Side-chain replacements in a minibinder for ribosomal protein uS15c

A lone tryptophan stands out on the mostly helical binding site of uS15c, a small ribosomal subunit protein from Cycas taitungensis. The binder is a 63-residue minibinder with two helices.

Target sequence: MPKNSPIRSSLILKERRRSVESQIYHLTDRILRLTHHLELHRRDYSSQRGLWQILGKRKRLLVYLSKRNRPRYEDLIGQLSIRGLKIR

Starting binder sequence: SLSELADRLMDAQQRLPEALELYLVARGGGSPEGRRLRRRYRRAKREYQRQVDRFQAAAEAAQ

Here is the predicted structure of the unmutated complex.
Amino acid sequence: MPKNSPIRSSLILKERRRSVESQIYHLTDRILRLTHHLELHRRDYSSQRGLWQILGKRKRLLVYLSKRNRPRYEDLIGQLSIRGLKIR
Amino acid sequence: SLSELADRLMDAQQRLPEALELYLVARGGGSPEGRRLRRRYRRAKREYQRQVDRFQAAAEAAQ
């Protein structure tokens, strides 16, 4: 698929960075929903497994962002704290 | 620093649902293990809220 084109490689990296923050937002929303769901549906083992998987994925993306751009990482953490479990 | 507080908040965000799952698995019958895991979950909730408050206060002061 990708050819050795510097322009295409740069474009792919740019899209990945935008997608990283968006992915972290969406994963966080799902973590909050699954956590609330599991407090009510205590034997839903499929959702428990799903929760572990998306926690791992979000952690990996957060670590990536923290190494790549510390100020953006800090800003994102602040935005996530507004959406934290306390709100619900 | 704000950077340290961000790392602590990230850790607390990860630990809270983990503690919930452990509690849910073990909570039958009022056992000592179940009670210990319930306290751990409640501590994780308190710690998460504390880290949210700390980070938000530091971020606001930096504006």
């Amino acid at each position: 698929m990708p050819k050795n084109s510097p322009i295409r490689s740069s474009l792919i990296l740019k899209e990945r960075r935008r997608s990283v923050e968006s992915q972290i937002y969406h994963l966080t929303d799902r973590i909050l929903r699954l956590t609330h769901h599991l407090e009510l549906h205590r034997r839903d083992y499929s959702s428990q497994r799903g929760l572990w998987q998306i926690l791992g994925k979000r952690k990996r993306l957060l670590v990536y962002l923290s190494k790549r751009n510390r100020p953006r990482y800090e800003d994102l953490i602040g935005q996530l704290s507004i959406r934290g479990l306390k709100i619900r | 620093s704000l950077s340290e507080l961000a790392d602590r908040l990230m850790d607390a965000q990860q630990r809270l649902p983990e503690a919930l799952e452990l509690y849910l698995v073990a909570r039958g019958g009022g056992s000592p293990e179940g009670r210990r895991l319930r306290r751990r979950y409640r501590r994780a909730k308190r710690e998460y809220q504390r880290q949210v408050d700390r980070f938000q206060a530091a971020a606001e002061a930096a504006q």

Each candidate makes one or two replacements in the running best binder, initially the starting design, and is compared with it. All structures and outcomes here come from computer prediction, and none is measured.

Q: The starting design has no reliable placement on the target, so its contacts are unknown. What comes of changing leucine 24 to glutamate in its first helix and arginine 27 to tryptophan in its loop?

A: The pair brings a predicted loss and is dropped. This candidate cannot be placed reliably either, so contacts offer no explanation.

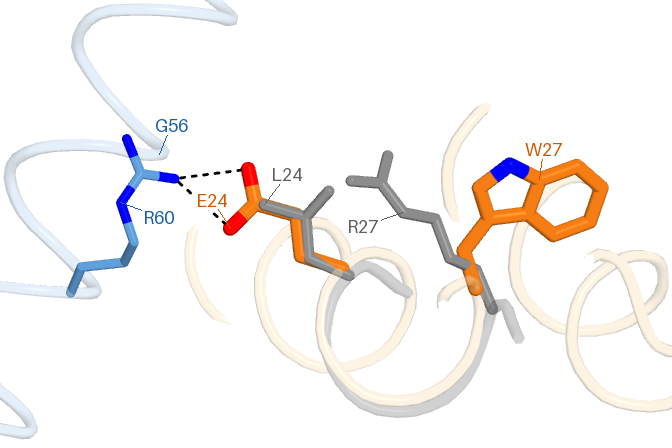
Leucine 24 to glutamate and arginine 27 to tryptophan near target Gly56 and Arg60, with the old binder overlaid on the new pose, old side chains gray, new ones orange and target residues blue. Here and below, any dashes link polar atoms that lie close in one sampled model; the description keeps to bonds found in a majority of the models.

Q: Two second-helix glutamines likewise have no known partners. How does the binder fare on changing glutamine 49 to arginine and glutamine 56 to glutamate?

A: It takes a predicted loss, and the starting design stays. The pose remains uncertain, as does the reason.

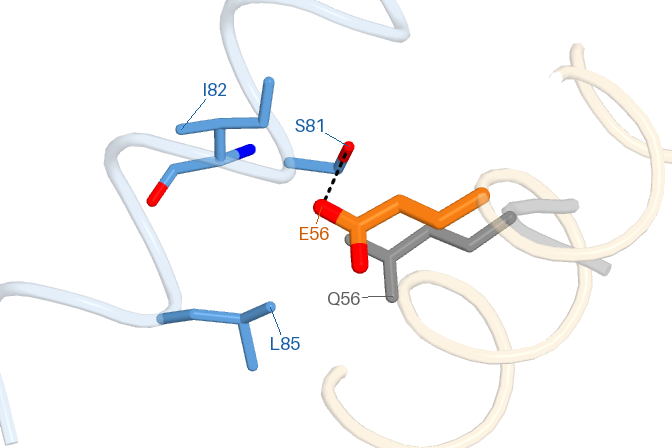
Glutamine 56 to glutamate, with target Ser81, Ile82 and Leu85.

Q: In the first helix, still without contacts to go on, what about glutamine 13 to valine with glutamate 18 to asparagine?

A: A predicted loss follows, so neither is kept. No dependable interface emerges. Both new residues generally suit helices less well, which may contribute.

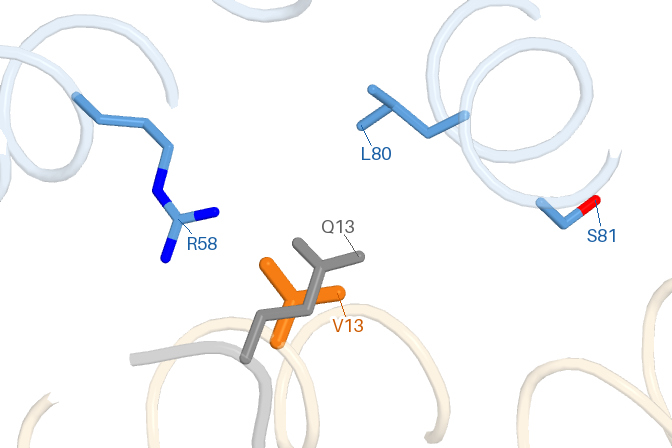
Glutamine 13 to valine, with target Arg58, Leu80 and Ser81.

Q: Each binder helix has an aspartate whose contacts are unknown. What happens on changing aspartate 7 to glutamate and aspartate 53 to arginine?

A: A predicted gain makes this the running best, and the binder now has a defined pose. Its Glu7 forms a salt bridge with target Arg70, hydrogen-bonds to Tyr73 and rests against Ile77, while its Arg53 finds no consistent partner. Glutamate's extra methylene may supply the needed reach, but the two replacements are not tested separately.

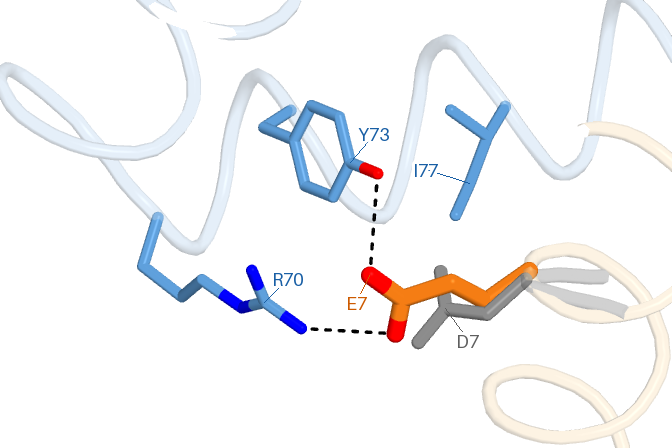
Aspartate 7 to glutamate, with target Arg70, Tyr73 and Ile77 and the old binder overlaid on the new pose.

Q: What follows from changing valine 25 to glutamine and arginine 40 to glutamate? The valine, late in the first helix, grazes target Gln48, and the arginine, in the second, makes no lasting contact.

A: The result is a predicted gain, and both carry forward. Binder Gln25 brushes target Trp52, binder Glu40 stays unengaged, and binder Tyr23 loses its hydrogen bond to target Arg42. These contacts do not readily explain the improvement.

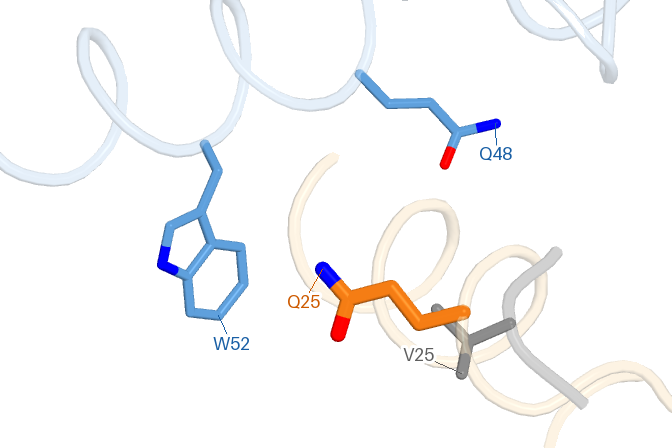
Valine 25 to glutamine, with target Gln48 and Trp52.

Q: Binder Lys45, in the second helix, forms a salt bridge with target Glu39. What does changing lysine 45 to leucine do?

A: It causes a large predicted loss, so lysine stays. The candidate no longer has a trustworthy pose. Leucine cannot pair with a carboxylate, which suggests that the charge pair helps position the binder.

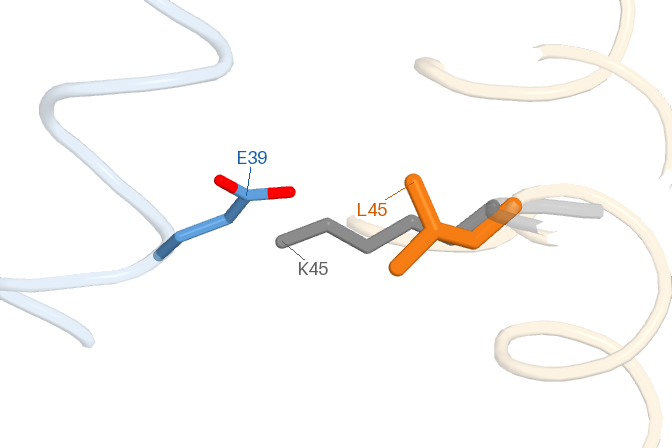
Lysine 45 to leucine, overlaid on the earlier pose beside target Glu39.

Q: How do glutamine 14 to glutamate and leucine 24 to isoleucine fare in the first helix? The glutamine hydrogen-bonds to target Arg58 and the backbone of Leu55, and the leucine lies against target Arg42 and Gln48.

A: The predicted loss is large, and both are discarded. The binder's placement becomes uncertain. Glutamate might seem to suit a nearby arginine, but it cannot donate a hydrogen bond to a backbone carbonyl. Isoleucine branches nearer the backbone and may fit less well. Either could be responsible.

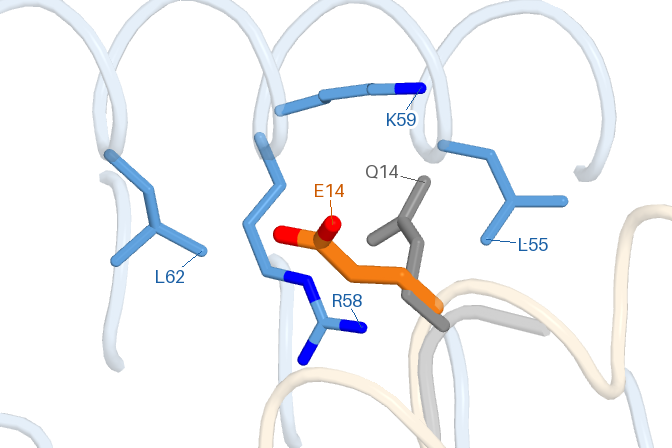
Glutamine 14 to glutamate, overlaid on the earlier pose with target Leu55, Arg58, Lys59 and Leu62.

Q: Binder Glu21, in the first helix, nestles against target Gln48, Leu51 and Trp52 and hydrogen-bonds to the tryptophan's backbone. What is the effect of glutamate 21 to aspartate?

A: The effect is a predicted loss, leaving the running best unchanged. Binder Asp21 hydrogen-bonds to target Gln48 but gives up the packing, while the backbone of binder Ala6 gains a bond to target Ser81. The new bonds apparently do not make up for the shorter side chain's lost contact.

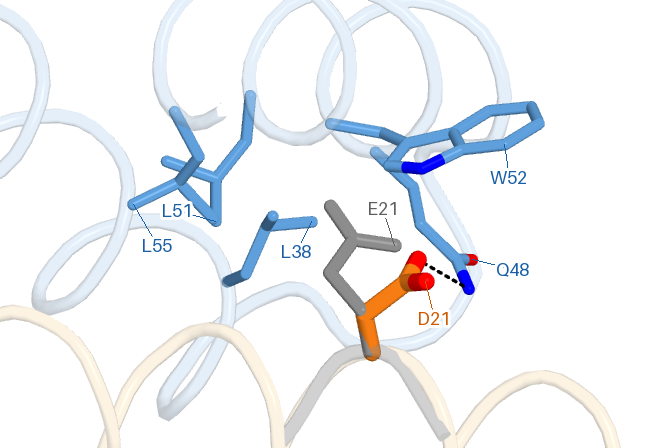
Glutamate 21 to aspartate, with target Gln48, Leu51 and Trp52.

Q: Early in the first helix, binder Ala6 sits against target Ile77. What results from alanine 6 to leucine?

A: Leucine brings a large predicted loss and is rejected. No reliable pose remains. Alanine probably lets the helices approach closely, leaving too little room for a bulkier group.

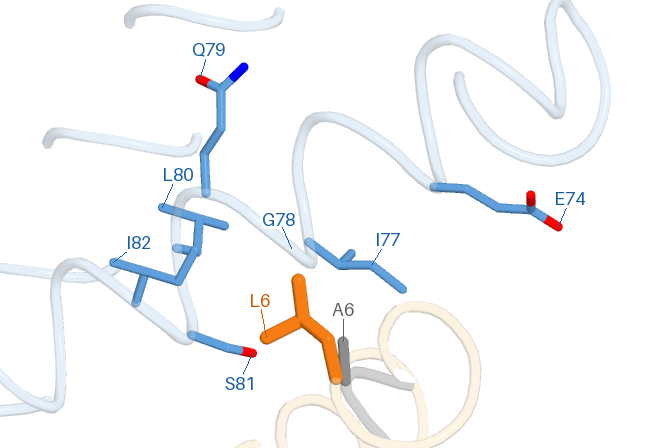
Alanine 6 to leucine, overlaid on the earlier pose with target Glu74, Ile77, Gly78 and Ser81.

Q: What about phenylalanine 55 to isoleucine with glutamine 56 to serine, late in the second helix? The ring covers target Ser81, Ile82 and Leu85, and the glutamine also meets Leu85.

A: This candidate suffers a large predicted loss and is set aside. Its position on the target is unresolved. Both side chains shrink, plausibly uncovering a largely nonpolar patch, though their separate effects are unknown.

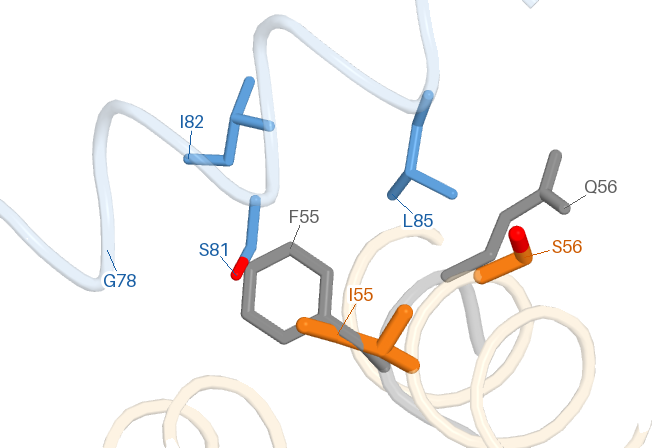
Phenylalanine 55 to isoleucine and glutamine 56 to serine, with target Ser81, Ile82 and Leu85.

Q: Binder Glu21 still lies against target Gln48, Leu51 and Trp52, with its bond to the Trp52 backbone. What is the effect of glutamate 21 to leucine?

A: A large predicted gain makes this the running best. Binder Leu21 keeps the packing without the hydrogen bond. Binder Leu22 now meets target Trp52, and binder Tyr23 regains its bond to target Arg42. Binder Arg27 no longer sits near that like-charged arginine, and binder Met10 leaves target Leu62. Together with the aspartate result, this suggests that the spot favors nonpolar bulk, which avoids the cost of stripping water from a charge.

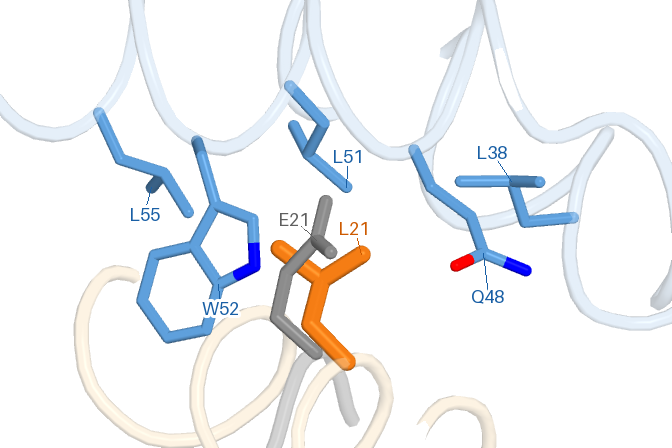
Glutamate 21 to leucine, with target Gln48, Leu51 and Trp52.

Q: Binder Tyr48, in the second helix, skims target Leu32 and Gly84. How does tyrosine 48 to alanine fare?

A: The prediction is essentially unchanged, and tyrosine stays. The alanine makes no lasting contact. Binder Met10 and Leu24 pick up target Leu62 and Leu38, respectively, while binder Gln13 loses target Leu32 and Arg58 and binder Pro17 loses target Thr35. The ring seems dispensable, or these shifts may cancel.

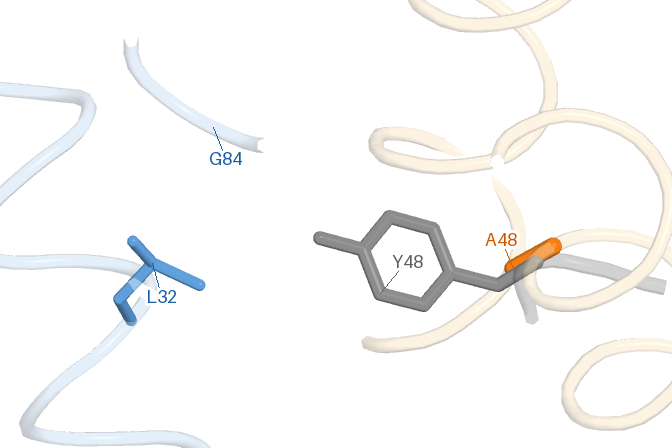
Tyrosine 48 to alanine, with target Leu32 and Gly84.

Q: What comes of leucine 20 to histidine with tyrosine 23 to glutamate, both in the first helix? The leucine lightly touches target Thr35, Leu38 and Glu39, and the tyrosine hydrogen-bonds to target Arg42.

A: Together they give a large predicted loss and are dropped. Binder His20 presses against target Thr35 and Glu39, but binder Glu23 only grazes target Arg42, forming no salt bridge. Binder Glu7 also loses target Ile77, and binder Gln13 loses target Leu32 and Arg58. The pair may shift the whole helix, though neither replacement can be singled out.

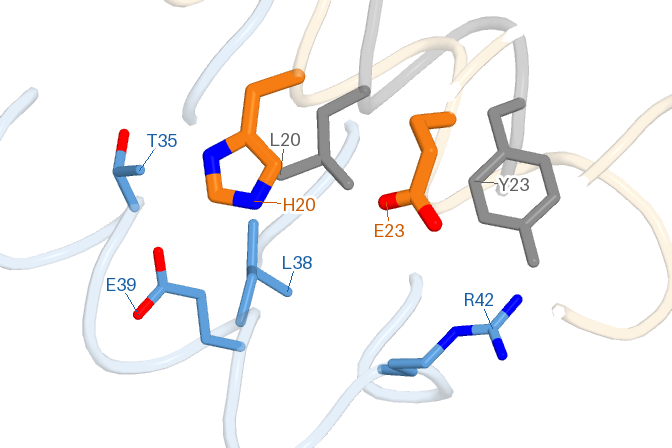
Leucine 20 to histidine and tyrosine 23 to glutamate, with target Thr35, Leu38, Glu39 and Arg42.

Q: What happens with proline 17 to alanine and tyrosine 23 to leucine? The proline, within the first helix, fits against target Thr35, Leu51 and Leu55, and the tyrosine bonds to target Arg42.

A: The outcome is a predicted loss, so neither is adopted. Binder Ala17 keeps both target leucines but loses Thr35, and binder Leu23 cannot hydrogen-bond through its side chain. New contacts appear earlier in the helix, but binder Ala6 and Glu7 leave target Ile77. A change in helix shape, the missing bond or both could explain it.

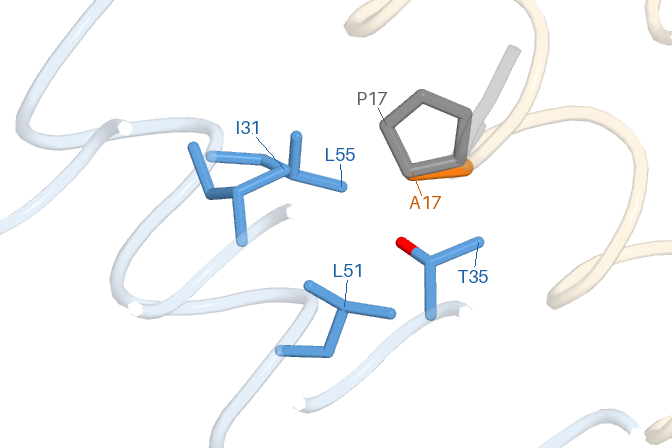
Proline 17 to alanine, with target Ile31, Thr35, Leu51 and Leu55.

Q: Binder Leu20 has only glancing contact with target Thr35, Leu38 and Glu39. What does leucine 20 to glutamine do?

A: There is no clear predicted gain or loss, and leucine remains. Binder Gln20 rests on target Thr35 and bonds to its backbone. Packing shifts elsewhere, including binder Phe55 parting from target Leu85, may offset that bond.

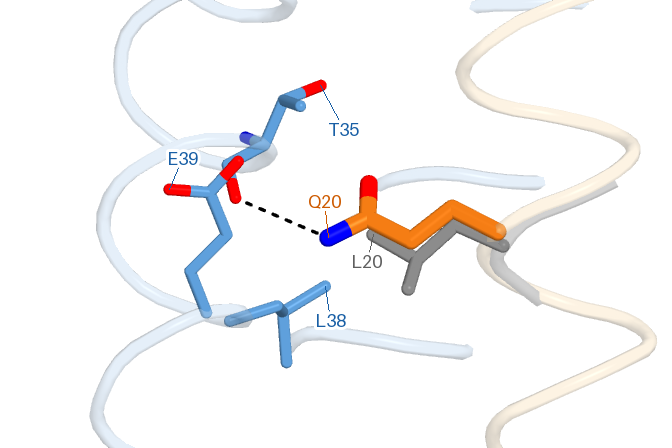
Leucine 20 to glutamine, with target Thr35, Leu38 and Glu39.

Q: In the second helix, binder Val52 leans on target Leu85. What follows from valine 52 to threonine?

A: The candidate comes out about level, and valine is retained. Threonine, similar in shape but more polar, only brushes target Leu85, so close packing from this position appears to matter little.

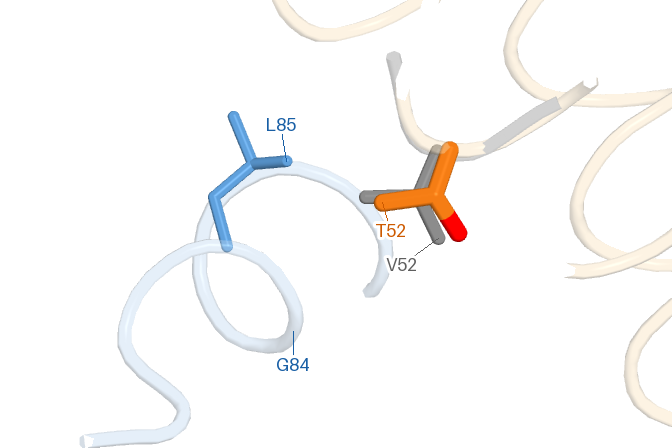
Valine 52 to threonine, with target Gly84 and Leu85.

Q: How do serine 3 to proline and leucine 22 to glutamate fare in the first helix? The serine skims target Glu74 and Ile77, and the leucine lies on target Trp52.

A: The prediction hardly moves, and the running best stands. Binder Pro3 contacts target Glu74, and binder Glu22 still meets target Trp52. Proline is often tolerated in a helix's first turn, and glutamate's methylenes may stand in for leucine.

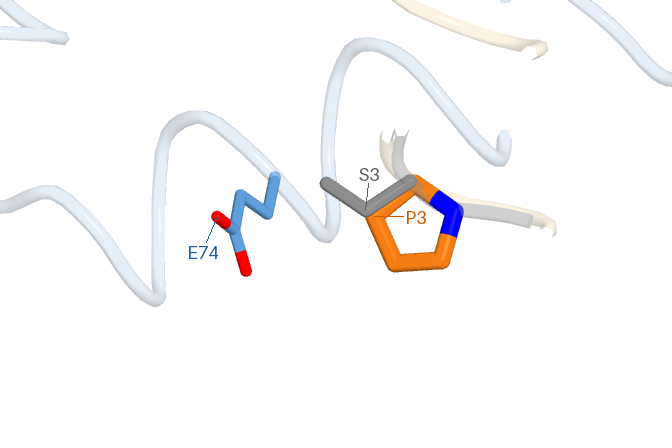
Serine 3 to proline, with target Glu74.

The best design overall shows a large predicted gain over the start and a well-defined modelled interface. It carries aspartate 7 to glutamate, glutamate 21 to leucine, valine 25 to glutamine, arginine 40 to glutamate and aspartate 53 to arginine.

Final binder sequence: SLSELAERLMDAQQRLPEALLLYLQARGGGSPEGRRLRREYRRAKREYQRQVRRFQAAAEAAQ

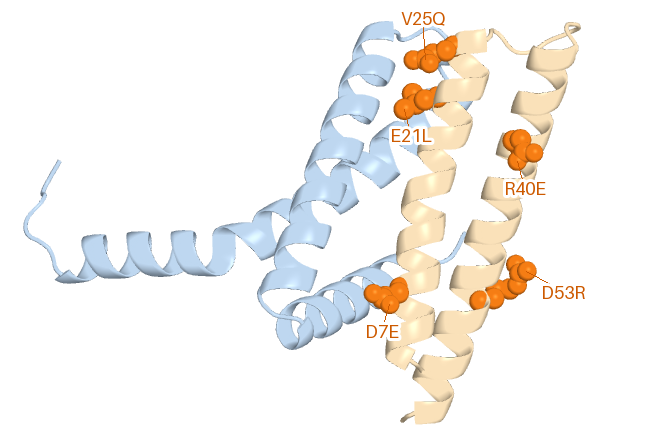
The whole final complex, with the target pale blue, the binder pale orange and side chains that differ from the start as orange spheres.

The predictions most clearly favor three binder features, each tested alone. Position 21 does best with a nonpolar leucine against target Gln48, Leu51 and Trp52, position 6 with a small alanine against target Ile77, and position 45 with a positive lysine opposite target Glu39.

Paired replacements give less certain support to binder Glu7 reaching target Arg70 and Tyr73, binder Gln14 offering an amide to target Leu55 and Arg58, and binder Phe55 laying a ring on target Ile82 and Leu85. With the same caution, they favor keeping binder Pro17 against target Thr35, and binder Tyr23 and Leu24 beside target Arg42. Binder positions 3, 22, 48 and 52 tolerate the replacements tried, and position 20 accepts glutamine.

The predictions argue against an acidic side chain at binder position 21, added bulk at position 6 and loss of the charge at position 45. They also give no reason to trade an existing hydrogen-bonding residue for glutamate merely because a target arginine is near.